# Mutations in a nanobody directed at a DUF2564 family protein

A tyrosine on a helix of the target, a DUF2564 family protein from Syntrophomonadaceae, lay among leucines and glutamines at the site where the starting nanobody (VHH) was modelled. All structures and outcomes described here were computed, with each effect inferred by comparing predicted complexes, and none was measured.

Target sequence: MTQLDRSGRFLAQAGQSISEALDCAQSAHQSVMQAQIGLTMQEIEYAQNRVHEALLRIYQAQQFVSPENERLSAQLQIEHDRLLQEYQLFK

Starting nanobody: QVQLQESGGGVVGPGGSLRLACAFSGRGVLVLTVAWFRQTPGEERDFVAAIELIKLDTSYGDFVEGRFTITRDNAKNTVNLQMNFLKPEDTADYYCAASDSGGLEGEYEYWGQGTQVTVSS

Residues are numbered sequentially along each chain, without an antibody numbering scheme. The tyrosine, target Y59, was contacted by the binder's CDR1, CDR2 and framework, while CDR2 also reached target L55, L56 and Y87. Each variant was made from, and compared with, the best design up to that point, called the working design.

## L30I

Binder L30, in CDR1, packed against target Y59 and Q60. Relative to the starting design, L30I was predicted to bind worse, and it was set aside. The variant could not be placed reliably on the target. Isoleucine branches closer to the backbone than leucine, but no contacts were available to show why that mattered in this background.

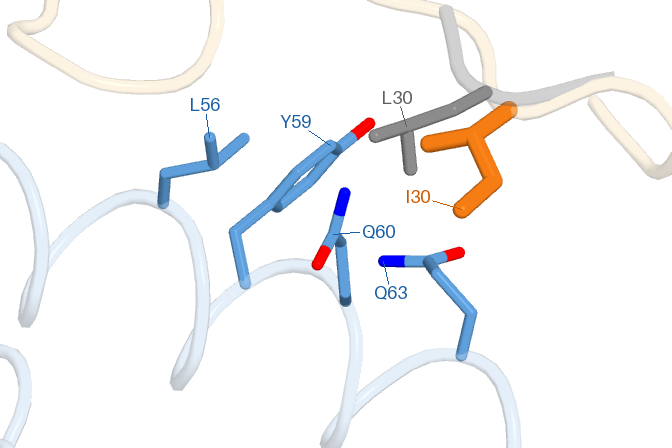
Binder L30I is shown with target L56, Y59, Q60 and Q63, with the old side chain in gray, the new one in orange and target residues in blue. Only one of the repeated predictions is pictured each time, with dashes for its possible hydrogen bonds; the text goes by what most predictions agree on, which may be fewer bonds.

## I54V

Binder I54, in CDR2, rested on target L55, L56 and Y59. After I54V, the modelled binder held the target more tightly, and this variant became the working design. Valine kept all three contacts, and its backbone gained a hydrogen bond to target H80. Removing one carbon may have let the loop settle closer while still covering the hydrophobic patch.

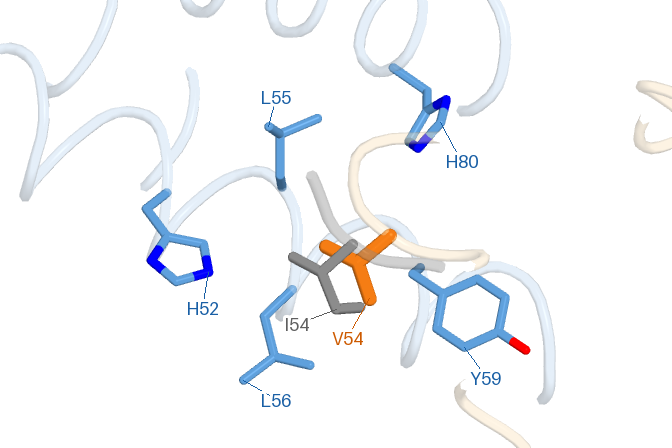
Binder I54V is shown with target H52, L55, L56, Y59 and H80.

## L32R

Binder L32, in CDR1, lay against target Y59. In the prediction, L32R appeared strongly detrimental to binding, so leucine was retained. No dependable pose emerged. A long, flexible side chain ending in a charge was possibly a poor substitute for a nonpolar surface beside the ring.

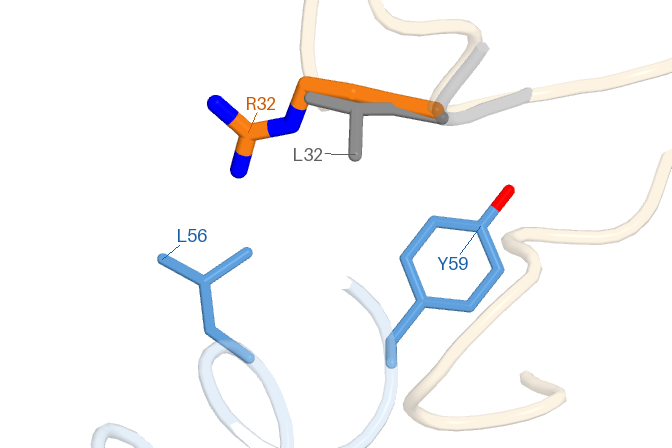
Binder L32R is shown with target L56 and Y59, with the variant laid onto the earlier design's pose.

## L32H and V54I

This variant replaced binder L32, next to target Y59, and restored isoleucine at binder V54, which touched target L55, L56, Y59 and H80. It was predicted to bind much worse than the working design and was dropped. Its position on the target was uncertain. Undoing I54V presumably accounted for some of the loss, and the polar histidine may have added to it.

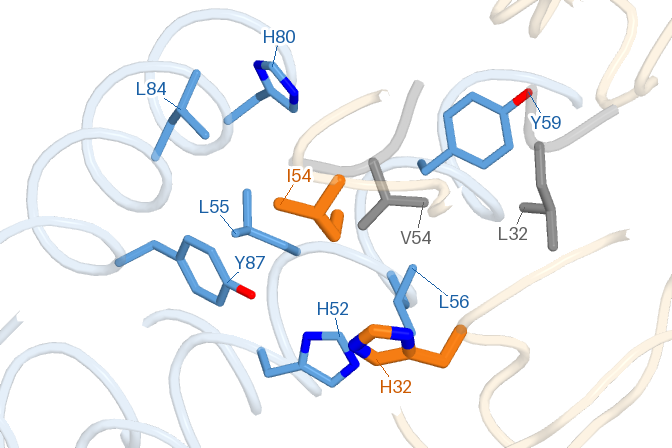
Binder V54I and L32H are shown with target H52, L55, L56, Y59, H80, L84 and Y87.

## L53N

Binder L53, in CDR2, also packed against target Y59. After L53N, the computed hold on the target was far looser, and the mutation was not kept. The complex had no well-defined arrangement. Asparagine is similar to leucine in shape but polar, which suggested that this contact depended on hydrophobic character.

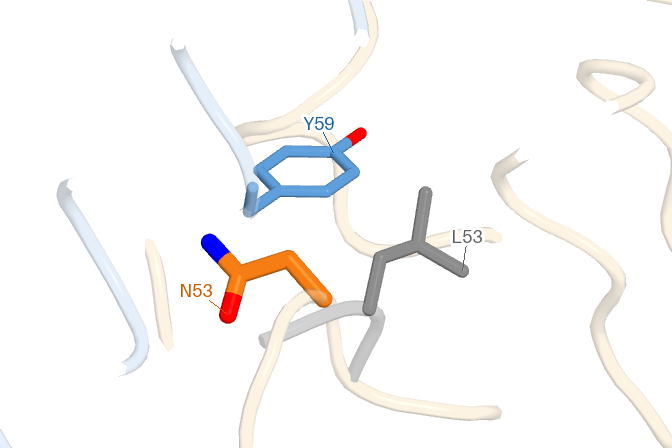
Binder L53N is shown with target Y59, with the variant laid onto the earlier design's pose.

## V54I and S101L

Binder V54 sat on target L55, L56 and Y59 and bonded to H80 through its backbone, whereas binder S101, in CDR3, had no consistent target contact. Together, V54I and S101L appeared highly detrimental to predicted binding, and neither was adopted. No reliable pose was found. The return to isoleucine probably contributed, but the contacts offered no explanation for any effect of S101L.

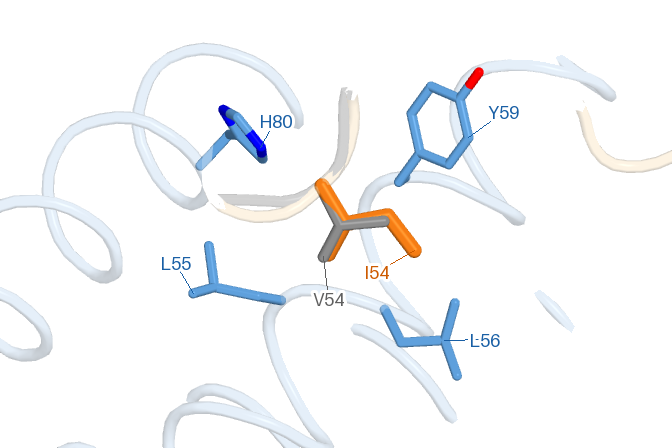
Binder V54I is shown with target L55, L56, Y59 and H80, with the variant laid onto the earlier design's pose.

## K55P

In the working design, binder K55 in CDR2 lay against target H52 and Y87. K55P was expected to bind worse and was discarded. The prediction did not settle on a pose. Proline lacks the reach of lysine and restricts the backbone, so it may have both shortened the contact and distorted the loop.

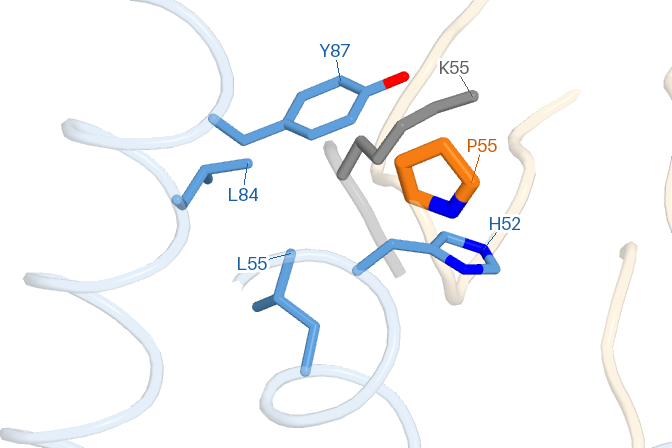
Binder K55P is shown with target H52, L55, L84 and Y87.

## V54M and L56H

Two CDR2 residues were replaced: binder V54, which contacted target L55, L56, Y59 and H80, and binder L56, which packed against target H80 and L84. The modelled binder then held on much more loosely, and the working design stayed as it was. The variant's placement was unreliable. Methionine may have been too long for the space valine filled, or histidine too polar beside target L84; the two effects could not be separated.

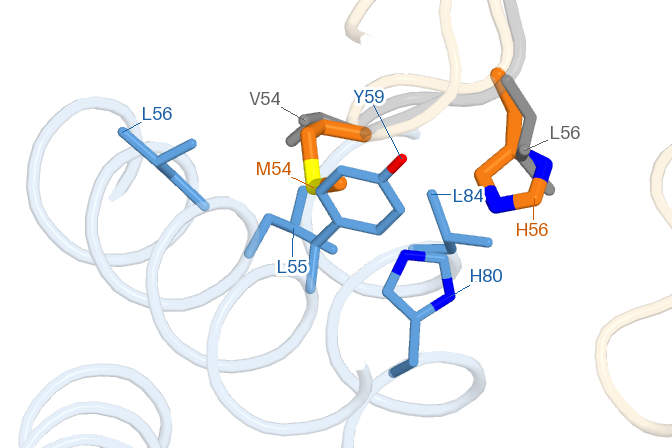
Binder V54M and L56H are shown with target L55, L56, Y59, H80 and L84, with the variant laid onto the earlier design's pose.

## K55Y

Binder K55, which touched target H52 and Y87, was next changed to tyrosine. K55Y appeared beneficial to predicted binding and joined I54V in the working design. The tyrosine kept both contacts, added packing against target L55 and formed a hydrogen bond to H52. Its ring probably offered these residues a broader, more rigid surface than lysine had, while still providing a polar tip.

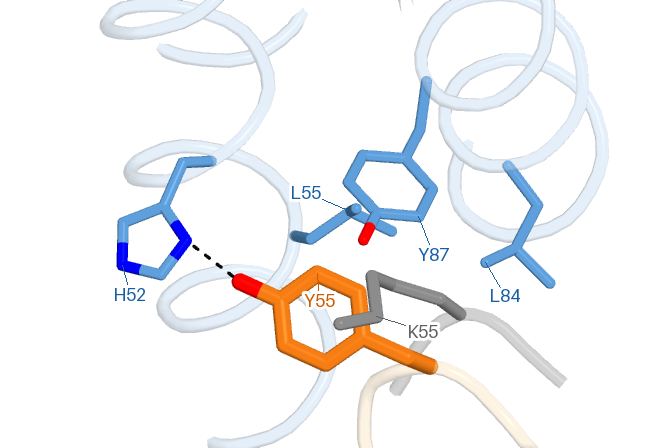
Binder K55Y is shown with target H52, L55, L84 and Y87.

## L30I and L32Y

Both mutations lay in CDR1, where binder L30 touched target Y59 and Q60 and binder L32 touched Y59. Relative to the working design, the pair was predicted to bind much better, and both were carried forward.

Binder I30 kept the leucine's contacts and also reached target Q63, while binder Y32 packed against Y59 and formed a hydrogen bond to Q60. The pose shifted as well. Binder Y55 now bonded to the backbone of target H52, and binder D57 gained a hydrogen bond to target Y87 and a salt bridge with target K91. Two packing contacts were lost, those of binder L56 with target H80 and of framework R72 with target Y59.

The new orientation plausibly let both loops add polar bonds around their packing. Because L30I alone had been unfavorable in an earlier background, the gain probably required Y32, although L32Y was not tested by itself.

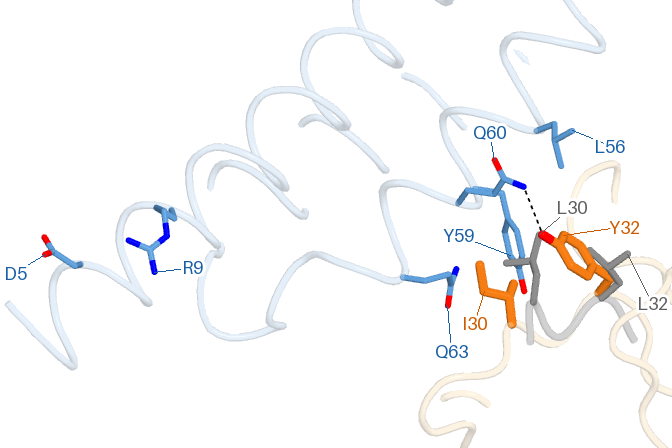
Binder L30I and L32Y are shown with target D5, R9, L56, Y59, Q60 and Q63.

## Y32S and Y55I

This variant replaced two binder tyrosines: Y32, which engaged target Y59 and Q60, and Y55, which engaged target H52, L55 and Y87. Its computed grip was far weaker than that of the working design, and both tyrosines were retained. Binder S32 made no lasting contact, and I55 touched only target Y87. The pose moved, binder R72 returned to target Y59, and binder D57 lost both its bonds. The smaller side chains apparently could not span the same gaps, though their individual shares of the loss were unknown.

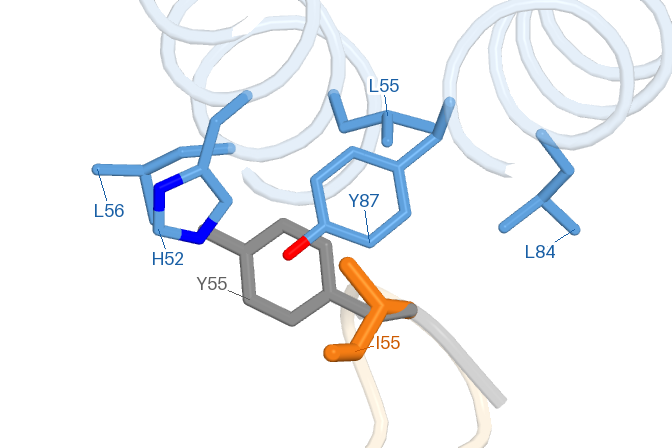
Binder Y55I is shown with target H52, L55, L56, L84 and Y87.

## Y32H and V54F

Histidine replaced binder Y32, the partner of target Y59 and Q60, and phenylalanine replaced binder V54, on the patch formed by target L55, L56 and Y59. The combination appeared very damaging to predicted binding and was rejected. No trustworthy pose resulted. Histidine may have been too short to reach Q60, and phenylalanine may have crowded the patch; either could have been responsible.

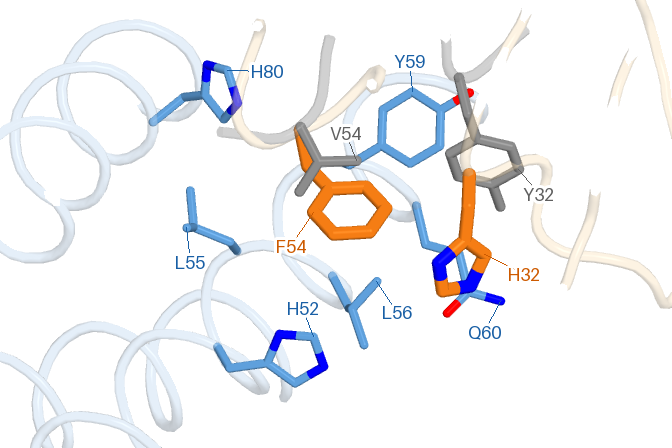
Binder V54F and Y32H are shown with target H52, L55, L56, Y59, Q60 and H80.

## L53W

Binder L53 still packed against target Y59 when it was changed to tryptophan. L53W was expected to bind far worse than the working design and was not taken further. The binder's orientation was left unresolved. Tryptophan is largely nonpolar but much bulkier than leucine, so size probably mattered here as well as hydrophobicity.

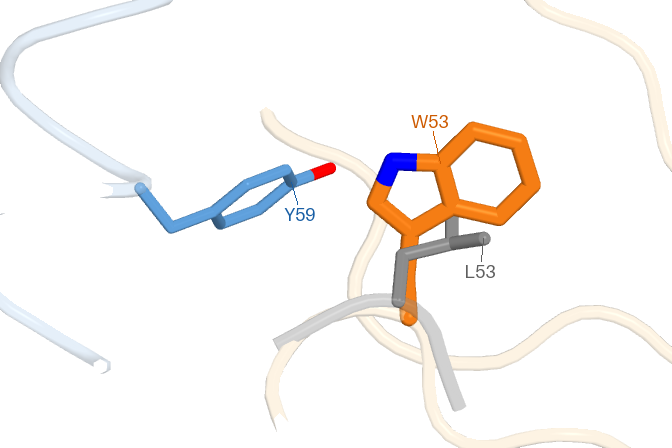
Binder L53W is shown with target Y59.

## L53E

The same binder leucine, beside target Y59, was then changed to glutamate. After L53E, the modelled binder held the target much more loosely, so L53 remained. Glutamate still packed against Y59, but the pose shifted. The contacts alone did not explain the loss; one possibility was the cost of partly burying a charge without a partner.

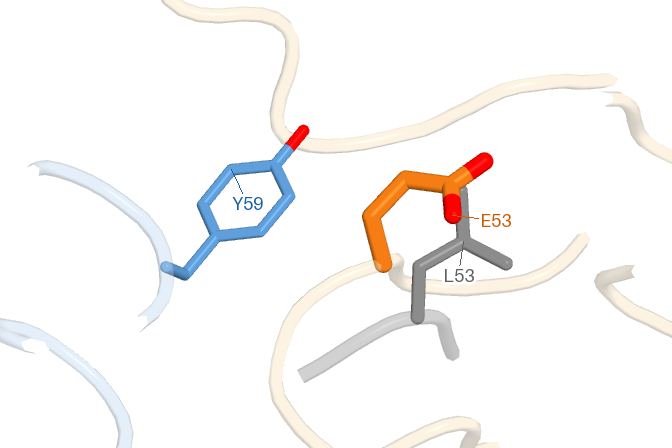
Binder L53E is shown with target Y59.

## Y32T

Binder Y32, which packed against target Y59 and bonded to Q60, was here mutated on its own. Y32T appeared strongly detrimental to computed binding and was left out. In an altered pose, threonine touched target F10 instead. Binder Y55 lost its bond to the backbone of target H52, and binder D57 lost its bonds to target Y87 and K91. These losses in CDR2 suggested that Y32 helped orient the whole nanobody.

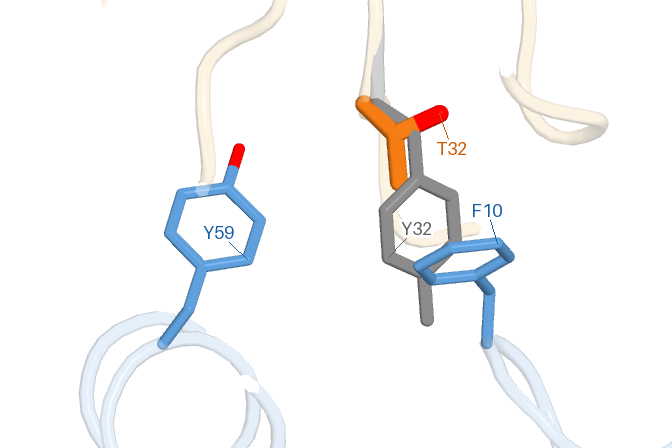
Binder Y32T is shown with target F10 and Y59, with the old binder laid onto the new pose.

## Y32D

Aspartate was also tried in place of binder Y32, with its contacts to target Y59 and Q60. Y32D was predicted to bind much worse than the working design and was not retained. Aspartate only grazed Y59. The pose shifted, binder R72 again met Y59, and the same three CDR2 bonds disappeared. As with threonine, a short polar side chain seemed unable to replace the ring and its distant hydroxyl.

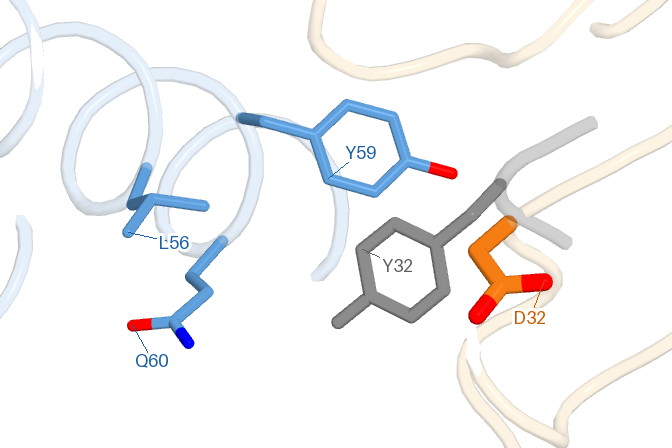
Binder Y32D is shown with target L56, Y59 and Q60.

## The final design

The best design overall carried L30I, L32Y, I54V and K55Y. It was predicted to bind far better than the starting nanobody, although its modelled interface was only moderately certain.

Final sequence: QVQLQESGGGVVGPGGSLRLACAFSGRGVIVYTVAWFRQTPGEERDFVAAIELVYLDTSYGDFVEGRFTITRDNAKNTVNLQMNFLKPEDTADYYCAASDSGGLEGEYEYWGQGTQVTVSS

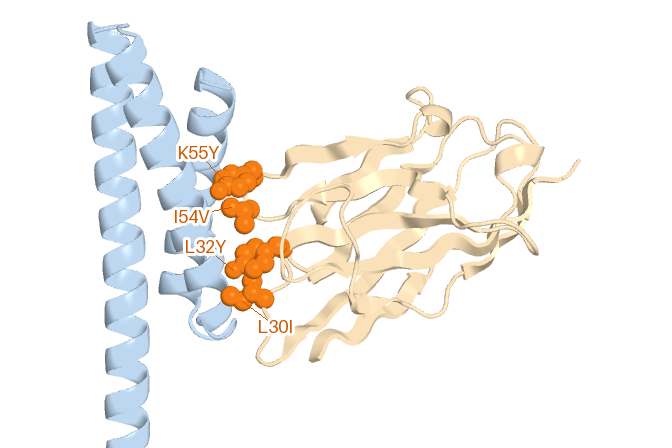
The whole final complex is shown with the target in pale blue, the binder in pale orange and the side chains that differ from the start as orange spheres.

## What the predictions favored

The predictions favored a binder that surrounded target Y59, with I30, Y32, L53 and V54 packing against it and the V31 backbone forming a hydrogen bond to it. Binder position 32 did best with tyrosine, which also reached target Q60, and isoleucine at position 30 was favored only in its company. Position 53 preferred a medium-sized nonpolar side chain, leucine. Position 54 preferred the compact valine, which covered target L55 and L56 while its backbone bonded to H80.

Further along the site, the predictions favored tyrosine at binder position 55, against target H52, L55 and Y87. Binder L56 on target L84, and binder D57 bonded to target Y87 and K91, completed the interface, though neither was varied alone. The changes to avoid, on this computed evidence, were short polar or charged residues at binder position 32, polar or very bulky ones at 53, proline at 55, and probably anything larger than valine at 54.